The target is an SRPBCC family protein from Bacteroidota.

Target sequence: MSVLQARNEAIVNAPISTVWAIITDINLLHKINPGVIKATGRMDKQGEIRTCEMDNRGRKGTMTEKLIELVPEKKTVWAIENDTMGMSKMLKDPRFCFYLEKLGDNKTKIINESYYQPASLMVKIMNALMMKKKMRHIQEKILSNIKSLSEK

Starting nanobody, numbered sequentially rather than by an antibody scheme: QVQLQESGGGLVQAGGSLRLSCAASGRTFRIYDMGWYRQAPGKERELVATIYVTGTTNYADSVRGRFTIARDNAKNTVYLQMNSLNPEDTAVYYCNARPPMSYGEDEDDYWGQGTQVTVSS

In silico complex, binder last:
Amino acid sequence: MSVLQARNEAIVNAPISTVWAIITDINLLHKINPGVIKATGRMDKQGEIRTCEMDNRGRKGTMTEKLIELVPEKKTVWAIENDTMGMSKMLKDPRFCFYLEKLGDNKTKIINESYYQPASLMVKIMNALMMKKKMRHIQEKILSNIKSLSEK
Amino acid sequence: QVQLQESGGGLVQAGGSLRLSCAASGRTFRIYDMGWYRQAPGKERELVATIYVTGTTNYADSVRGRFTIARDNAKNTVYLQMNSLNPEDTAVYYCNARPPMSYGEDEDDYWGQGTQVTVSS
């Protein structure tokens, strides 16, 4: 029932196994996702939970997500279980996905997709005016961080 | 494109109350998460309270139970009711409007010019 709202991609000059290790390492999440200052849980086994402590320029909170789909070196799908920052009230069925494509021995394509439905007419208007753009900006930062970490 | 104007600051004795107001331009107020920040001399600006577009509120631990944030969409105004004030609450208070889902180093926040609150002992 979720709808594709934002998609971004990057070419990473690293083996697919390296990129996969980066995006499934809970200890690196604070270097990948904007606003995360600490994370606990697991990102490398389907059905596992991650809990993130968030500090977004002084606005503190938590976000808990479940890894609802994992295909090694190909795909992860995260679903929000709970949050304290209003996101789960604004969005229906939010899903955040990574897809990897091997382009060569030292070249990987990574795609980041965000799926959700606005929960109200007000949020639908906000989504069209600003939220899609902000989501793409977040994706751009996430992909840039993954690229930097992978190409070290 | 969003303009914010604070009012209601001043000098108050410890234990007293003040109500800050922040008037926002137009109906664009409704689509922003609104907040109050404060900055004391020599300190970093810190979050005091947030009211999200959904109506959810959040408070810094130092003010929880004493301060209340509210929004009036009909007047395009956000309020901060400050009770049981103490000298540590002395600061310049800033109104903030932030787009939903704005994370990290986003530069599209809107800020008011600030209003001074001084709490005498």

All structures and binding effects here are computed, not measured, so experiments could tell a different story.

Trial 1 applies D33Y and N58Y to the starting design, the current lead. Binder Asp33 in CDR1 forms a salt bridge with target Arg59, and binder Asn58 in CDR2 hydrogen-bonds to the backbone of target Lys60. The pair is predicted to be severely damaging. No reliable pose emerges; replacing small polar groups with rings may disrupt both contacts, though either mutation could be responsible.

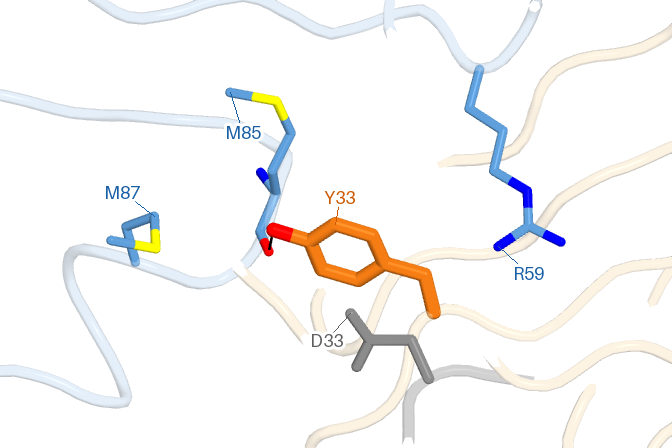
D33Y beside target Arg59, Met85 and Met87, with the old side chain gray, the new one orange and target residues blue. Only one of the repeated predictions is pictured each time, with dashes for its possible hydrogen bonds; the text follows the consensus of the predictions, so the two can differ.

Trial 2 tests E105D in CDR3, where binder Glu105 only grazes target Arg57 and Lys141. The change is predicted to be tolerated, with no real gain, and is not kept. Asp105 forms a salt bridge with target Lys141, and binder Asp106 gains a backbone hydrogen bond to target Arg57. Exposed polar contacts compete with water, which may limit their value.

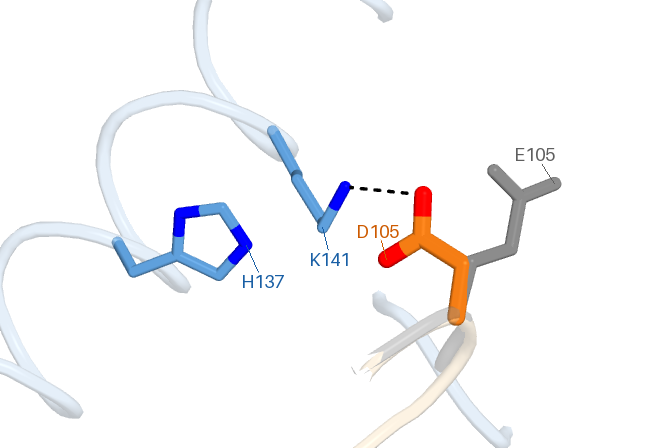
E105D with target His137 and Lys141.

Trial 3 combines D33E, at the salt bridge to target Arg59, with E105Q, at the glancing contact with target Arg57 and Lys141. The modelled interface holds level, and the current lead stays. Glu33 preserves the bridge and Gln105 hydrogen-bonds to target Lys141, while binder Thr56 loses its hydrogen bond to target Lys89 and binder Tyr103 leaves target Met87. Gains and losses may cancel.

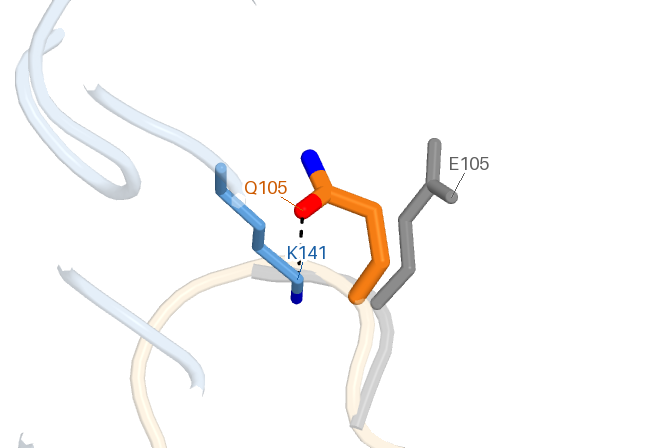
E105Q with target Lys141.

In trial 4, D106F replaces binder Asp106, a CDR3 residue hydrogen-bonded to target His137. The modelled interface deteriorates sharply, and the nanobody cannot be placed with confidence. Phenylalanine cannot make that side-chain bond, on which the starting design may depend, but without a dependable pose the cause is uncertain.

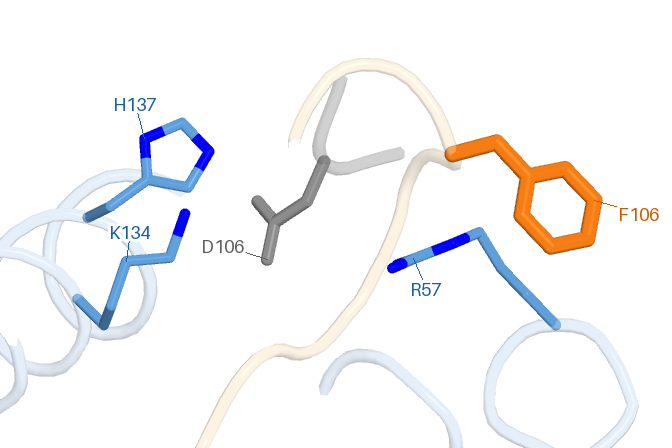
D106F overlaid on the current lead's pose, with target Arg57, Lys134 and His137.

Trial 5 pairs I31V with M101H. Binder Ile31 in CDR1 rests against target Met126 and Met130, and binder Met101 in CDR3 against target Met131. This variant is predicted to bind far worse and has no trustworthy pose. Valine is shorter and histidine more polar than the residues they replace, so either could weaken contact with these helix methionines.

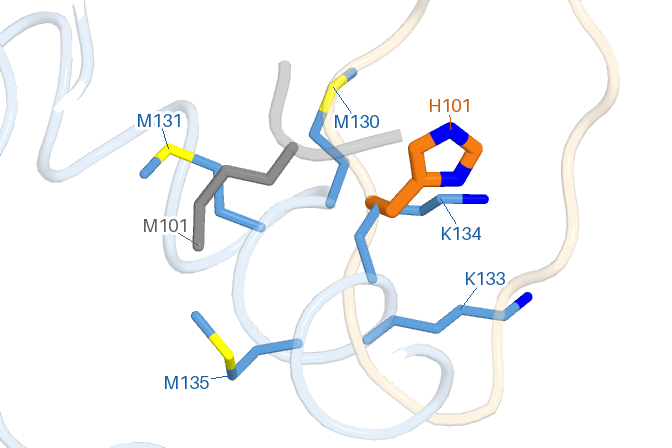
M101H overlaid on the current lead's pose, with target Met130, Met131, Lys134 and Met135.

Trial 6 makes P100D and D106S in CDR3. Binder Pro100 lies against target Met90, Met126 and Met130, while binder Asp106 hydrogen-bonds to target His137. Together they are predicted to be highly damaging, leaving the binding mode unresolved. A charge among methionines is a plausible liability, though the change at 106 could also account for it.

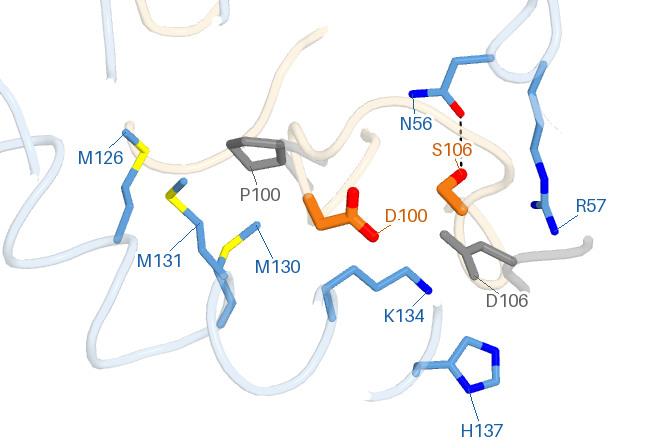
P100D and D106S with target Met126, Met130, Lys134 and His137.

Trial 7 introduces G35P and R98K. Binder Gly35 in CDR1 hardly contacts target Arg59. Binder Arg98 in CDR3 hydrogen-bonds to the backbone of target Asn56 and Arg57, and lies against target Arg57 and Arg59 despite sharing their charge. Predicted binding is much worse, with no credible pose. Proline may distort the nanobody's strand, and lysine keeps the repulsion with less hydrogen-bonding capacity; the effects cannot be separated.

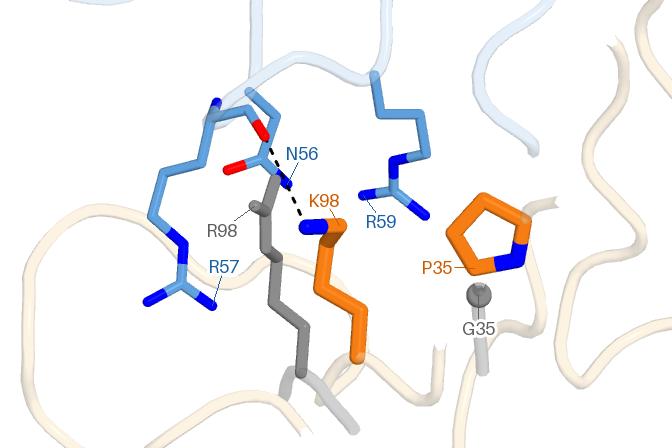
R98K and G35P with target Asn56, Arg57 and Arg59.

Trial 8 tests S102G alone. Binder Ser102 in CDR3 hydrogen-bonds to target Asn56 through its backbone and also to target Arg57. The modelled interface deteriorates, and the pose becomes uncertain. Glycine lacks the hydroxyl and frees the backbone, suggesting that serine helps hold this loop against the target.

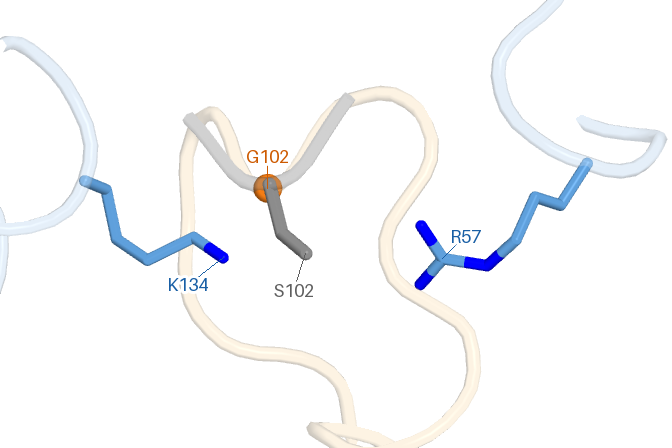
S102G with target Arg57 and Lys134.

Trial 9 brings together Y52F and D109S. Binder Tyr52 in CDR2 leans on target Met85, and binder Asp109 in CDR3 forms a salt bridge with target Arg57. The combination is predicted to be very damaging, and no convincing complex forms in the model. Since phenylalanine keeps the ring, the missing charge at 109 is the likelier cause, though neither is tested alone.

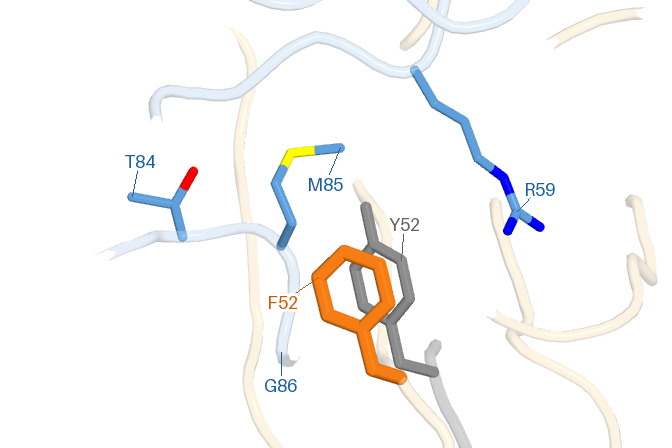
Y52F with target Arg59, Thr84, Met85 and Gly86.

Trial 10 combines T54A with E105D. Binder Thr54 in CDR2 sits against target Lys89 and Met90, and binder Glu105 skims target Arg57 and Lys141. The modelled interface improves, and this variant becomes the current lead. Ala54 fits against target Gly86 and Lys89, Asp105 bridges to target Lys141, and binder Val53 reaches target Met90, although binder Pro100 and Tyr103 lose target Met130 and Met87, respectively. Because E105D alone was neutral, T54A probably supplies the gain, perhaps by letting CDR2 settle closer.

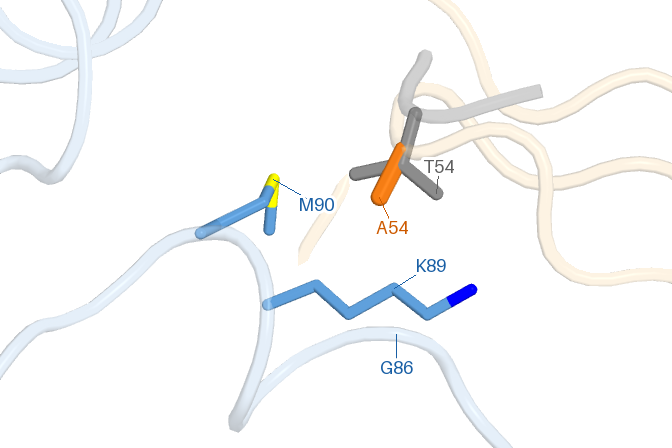
T54A with target Gly86, Lys89 and Met90.

Trial 11 makes I31F, where binder Ile31 touches target Met126 and Met130. The mutation is predicted to be advantageous and joins the current lead. Phe31 keeps those partners and extends to target Met122 and Ile125. Elsewhere, binder Met101 reaches target Ile138, binder Ser102 hydrogen-bonds to target Arg57, and binder Asp106 bridges to target Lys141. The ring probably covers more of this hydrophobic helix face, and methionine packs well against aromatics.

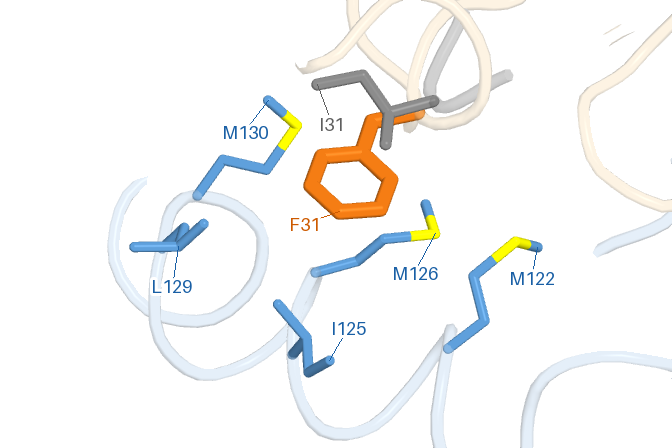
I31F with target Met122, Ile125, Met126, Leu129 and Met130.

Trial 12 pairs T56I with R98L. Binder Thr56 in CDR2 now only brushes target Thr84, Gly86 and Lys89. Binder Arg98 hydrogen-bonds to the backbone of target Asn56 and crowds target Arg57 and Arg59. The variant is predicted to bind better, so both mutations carry forward. Ile56 packs against target Lys89, and Leu98 still contacts both arginines. Binder Tyr37 gains a hydrogen bond to target Arg59, binder Ser102 switches from target Arg57 to Lys134, and binder Gly104 loses its backbone bond to target Arg57. Reduced charge repulsion and added nonpolar contact may both contribute.

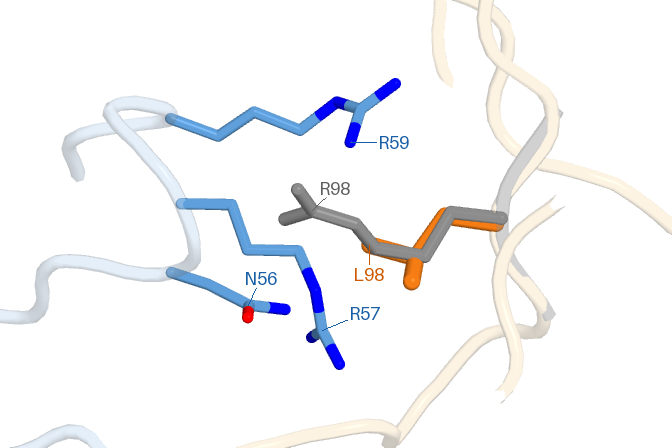
R98L with target Asn56, Arg57 and Arg59.

Trial 13 tests M101W and D106W. Binder Met101 nestles among target Met87, Met131, Lys134, Met135 and Ile138. Binder Asp106 bonds to target Arg57 through its backbone, hydrogen-bonds to target His137 and bridges to target Lys141. The pair is predicted to be tolerated without benefit, and the current lead stands. Trp101 adds target Leu91 and Tyr116 to the existing partners, while Trp106 merely grazes target Arg57. Extra packing may offset the lost polar contacts.

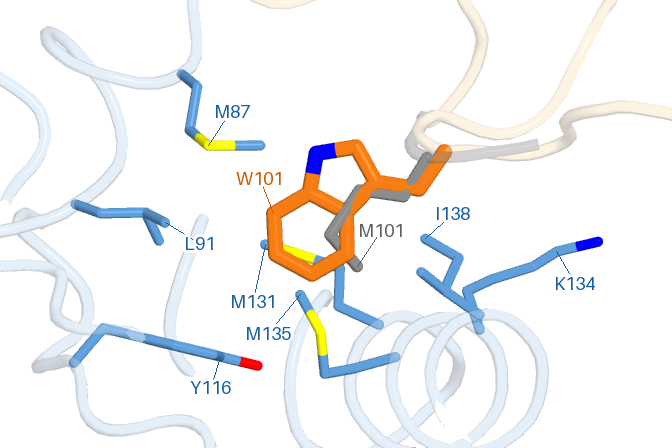
M101W with target Met87, Leu91, Tyr116, Met131, Met135 and Ile138.

Trial 14 makes R27L and S102R. Binder Arg27 in CDR1 has no persistent target contact; binder Ser102 hydrogen-bonds to target Lys134 and, through its backbone, to target Asn56. Here the modelled interface deteriorates. Leu27 stays clear of the target, and Arg102 keeps only the backbone bond. Binder Tyr32 gains target Met130, but binder Tyr103 loses a backbone bond to target Lys141. A bulky cation near target Lys134 is the likelier problem, although R27L could act indirectly.

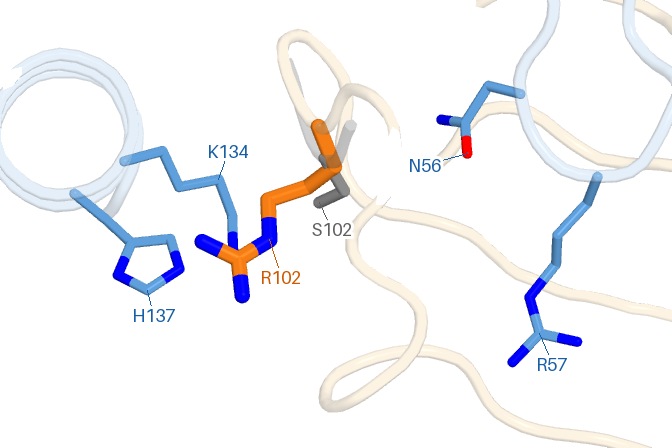
S102R with target Asn56, Arg57, Lys134 and His137.

Trial 15 combines V53S with D106L. Binder Val53 in CDR2 contacts target Met90 and Met126, and binder Asp106 makes its polar links to target Arg57, His137 and Lys141. The result is predicted to bind worse. Ser53 hardly reaches the methionines, and Leu106 trades the polar links for packing against target Asn56 and Arg57. Neighboring contacts shift in both directions. Either the lost hydrophobic contact or the lost acid could explain the decline.

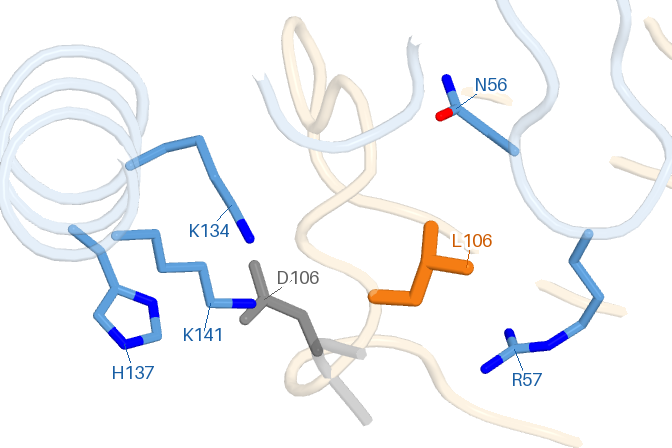
D106L with target Asn56, Arg57, His137 and Lys141.

Trial 16 introduces P100S and G104V in CDR3. Binder Pro100 rests on target Met126, while binder Gly104 scarcely meets target Gly35. The pair is predicted to be advantageous and is adopted. Ser100 makes only light contacts, but Val104 packs against target Pro34, His137, Ile138 and Lys141 and forms a backbone hydrogen bond to target Arg57. Binder Val53, Ile56 and Tyr103 gain packing, while binder Arg30 leaves target Met122 and binder Tyr103 and Asp105 lose their bonds to target Lys141. Valine probably fills unused space, though serine may help by relaxing the loop.

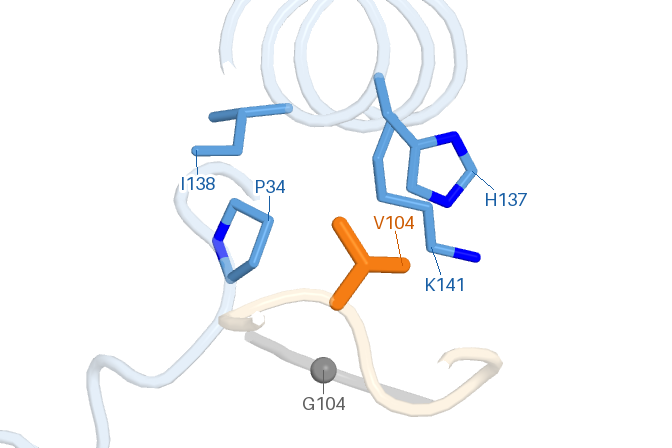
G104V with target Pro34, His137, Ile138 and Lys141.

The best design overall carries I31F, T54A, T56I, R98L, P100S, G104V and E105D. It has a confidently modelled interface and is predicted to bind far better than the starting nanobody.

Final sequence: QVQLQESGGGLVQAGGSLRLSCAASGRTFRFYDMGWYRQAPGKERELVATIYVAGITNYADSVRGRFTIARDNAKNTVYLQMNSLNPEDTAVYYCNALPSMSYVDDEDDYWGQGTQVTVSS

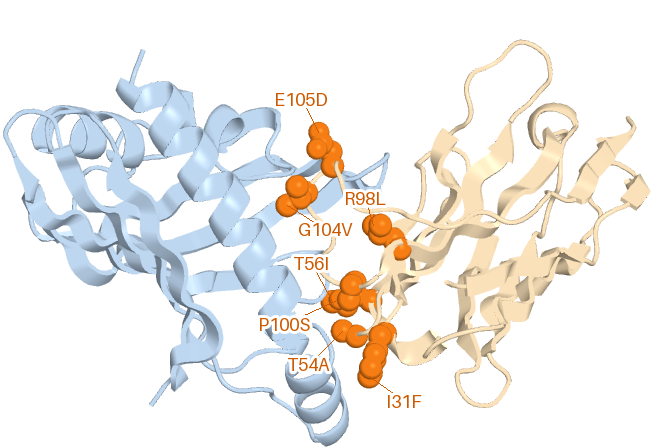
The final complex, with the target pale blue, the binder pale orange and side chains that differ from the start as orange spheres.

The predictions favor nonpolar coverage of the target's methionine-rich helices. Binder Phe31 covers target Met122, Met126, Leu129 and Met130, with binder Val53 alongside. Binder Met101 and Tyr103 meet target Met87, and binder Tyr103 and Val104 cover target Pro34 and Ile138. Near target Gly86 and Lys89, the preference appears to be for a small residue at binder position 54 and an aliphatic one at 56.

Around target Arg57, Arg59, Lys134 and His137, the models favor acidic or neutral partners: acids at binder positions 33, 106, 107 and 109, a serine at 102 and an uncharged leucine at 98. They argue against positive charge beside this basic region, glycine at 102, and smaller or more polar residues at 31, 53 and 101, though most of these cautions rest on paired mutations. A salt bridge from binder position 105 to target Lys141 is predicted to add little on its own.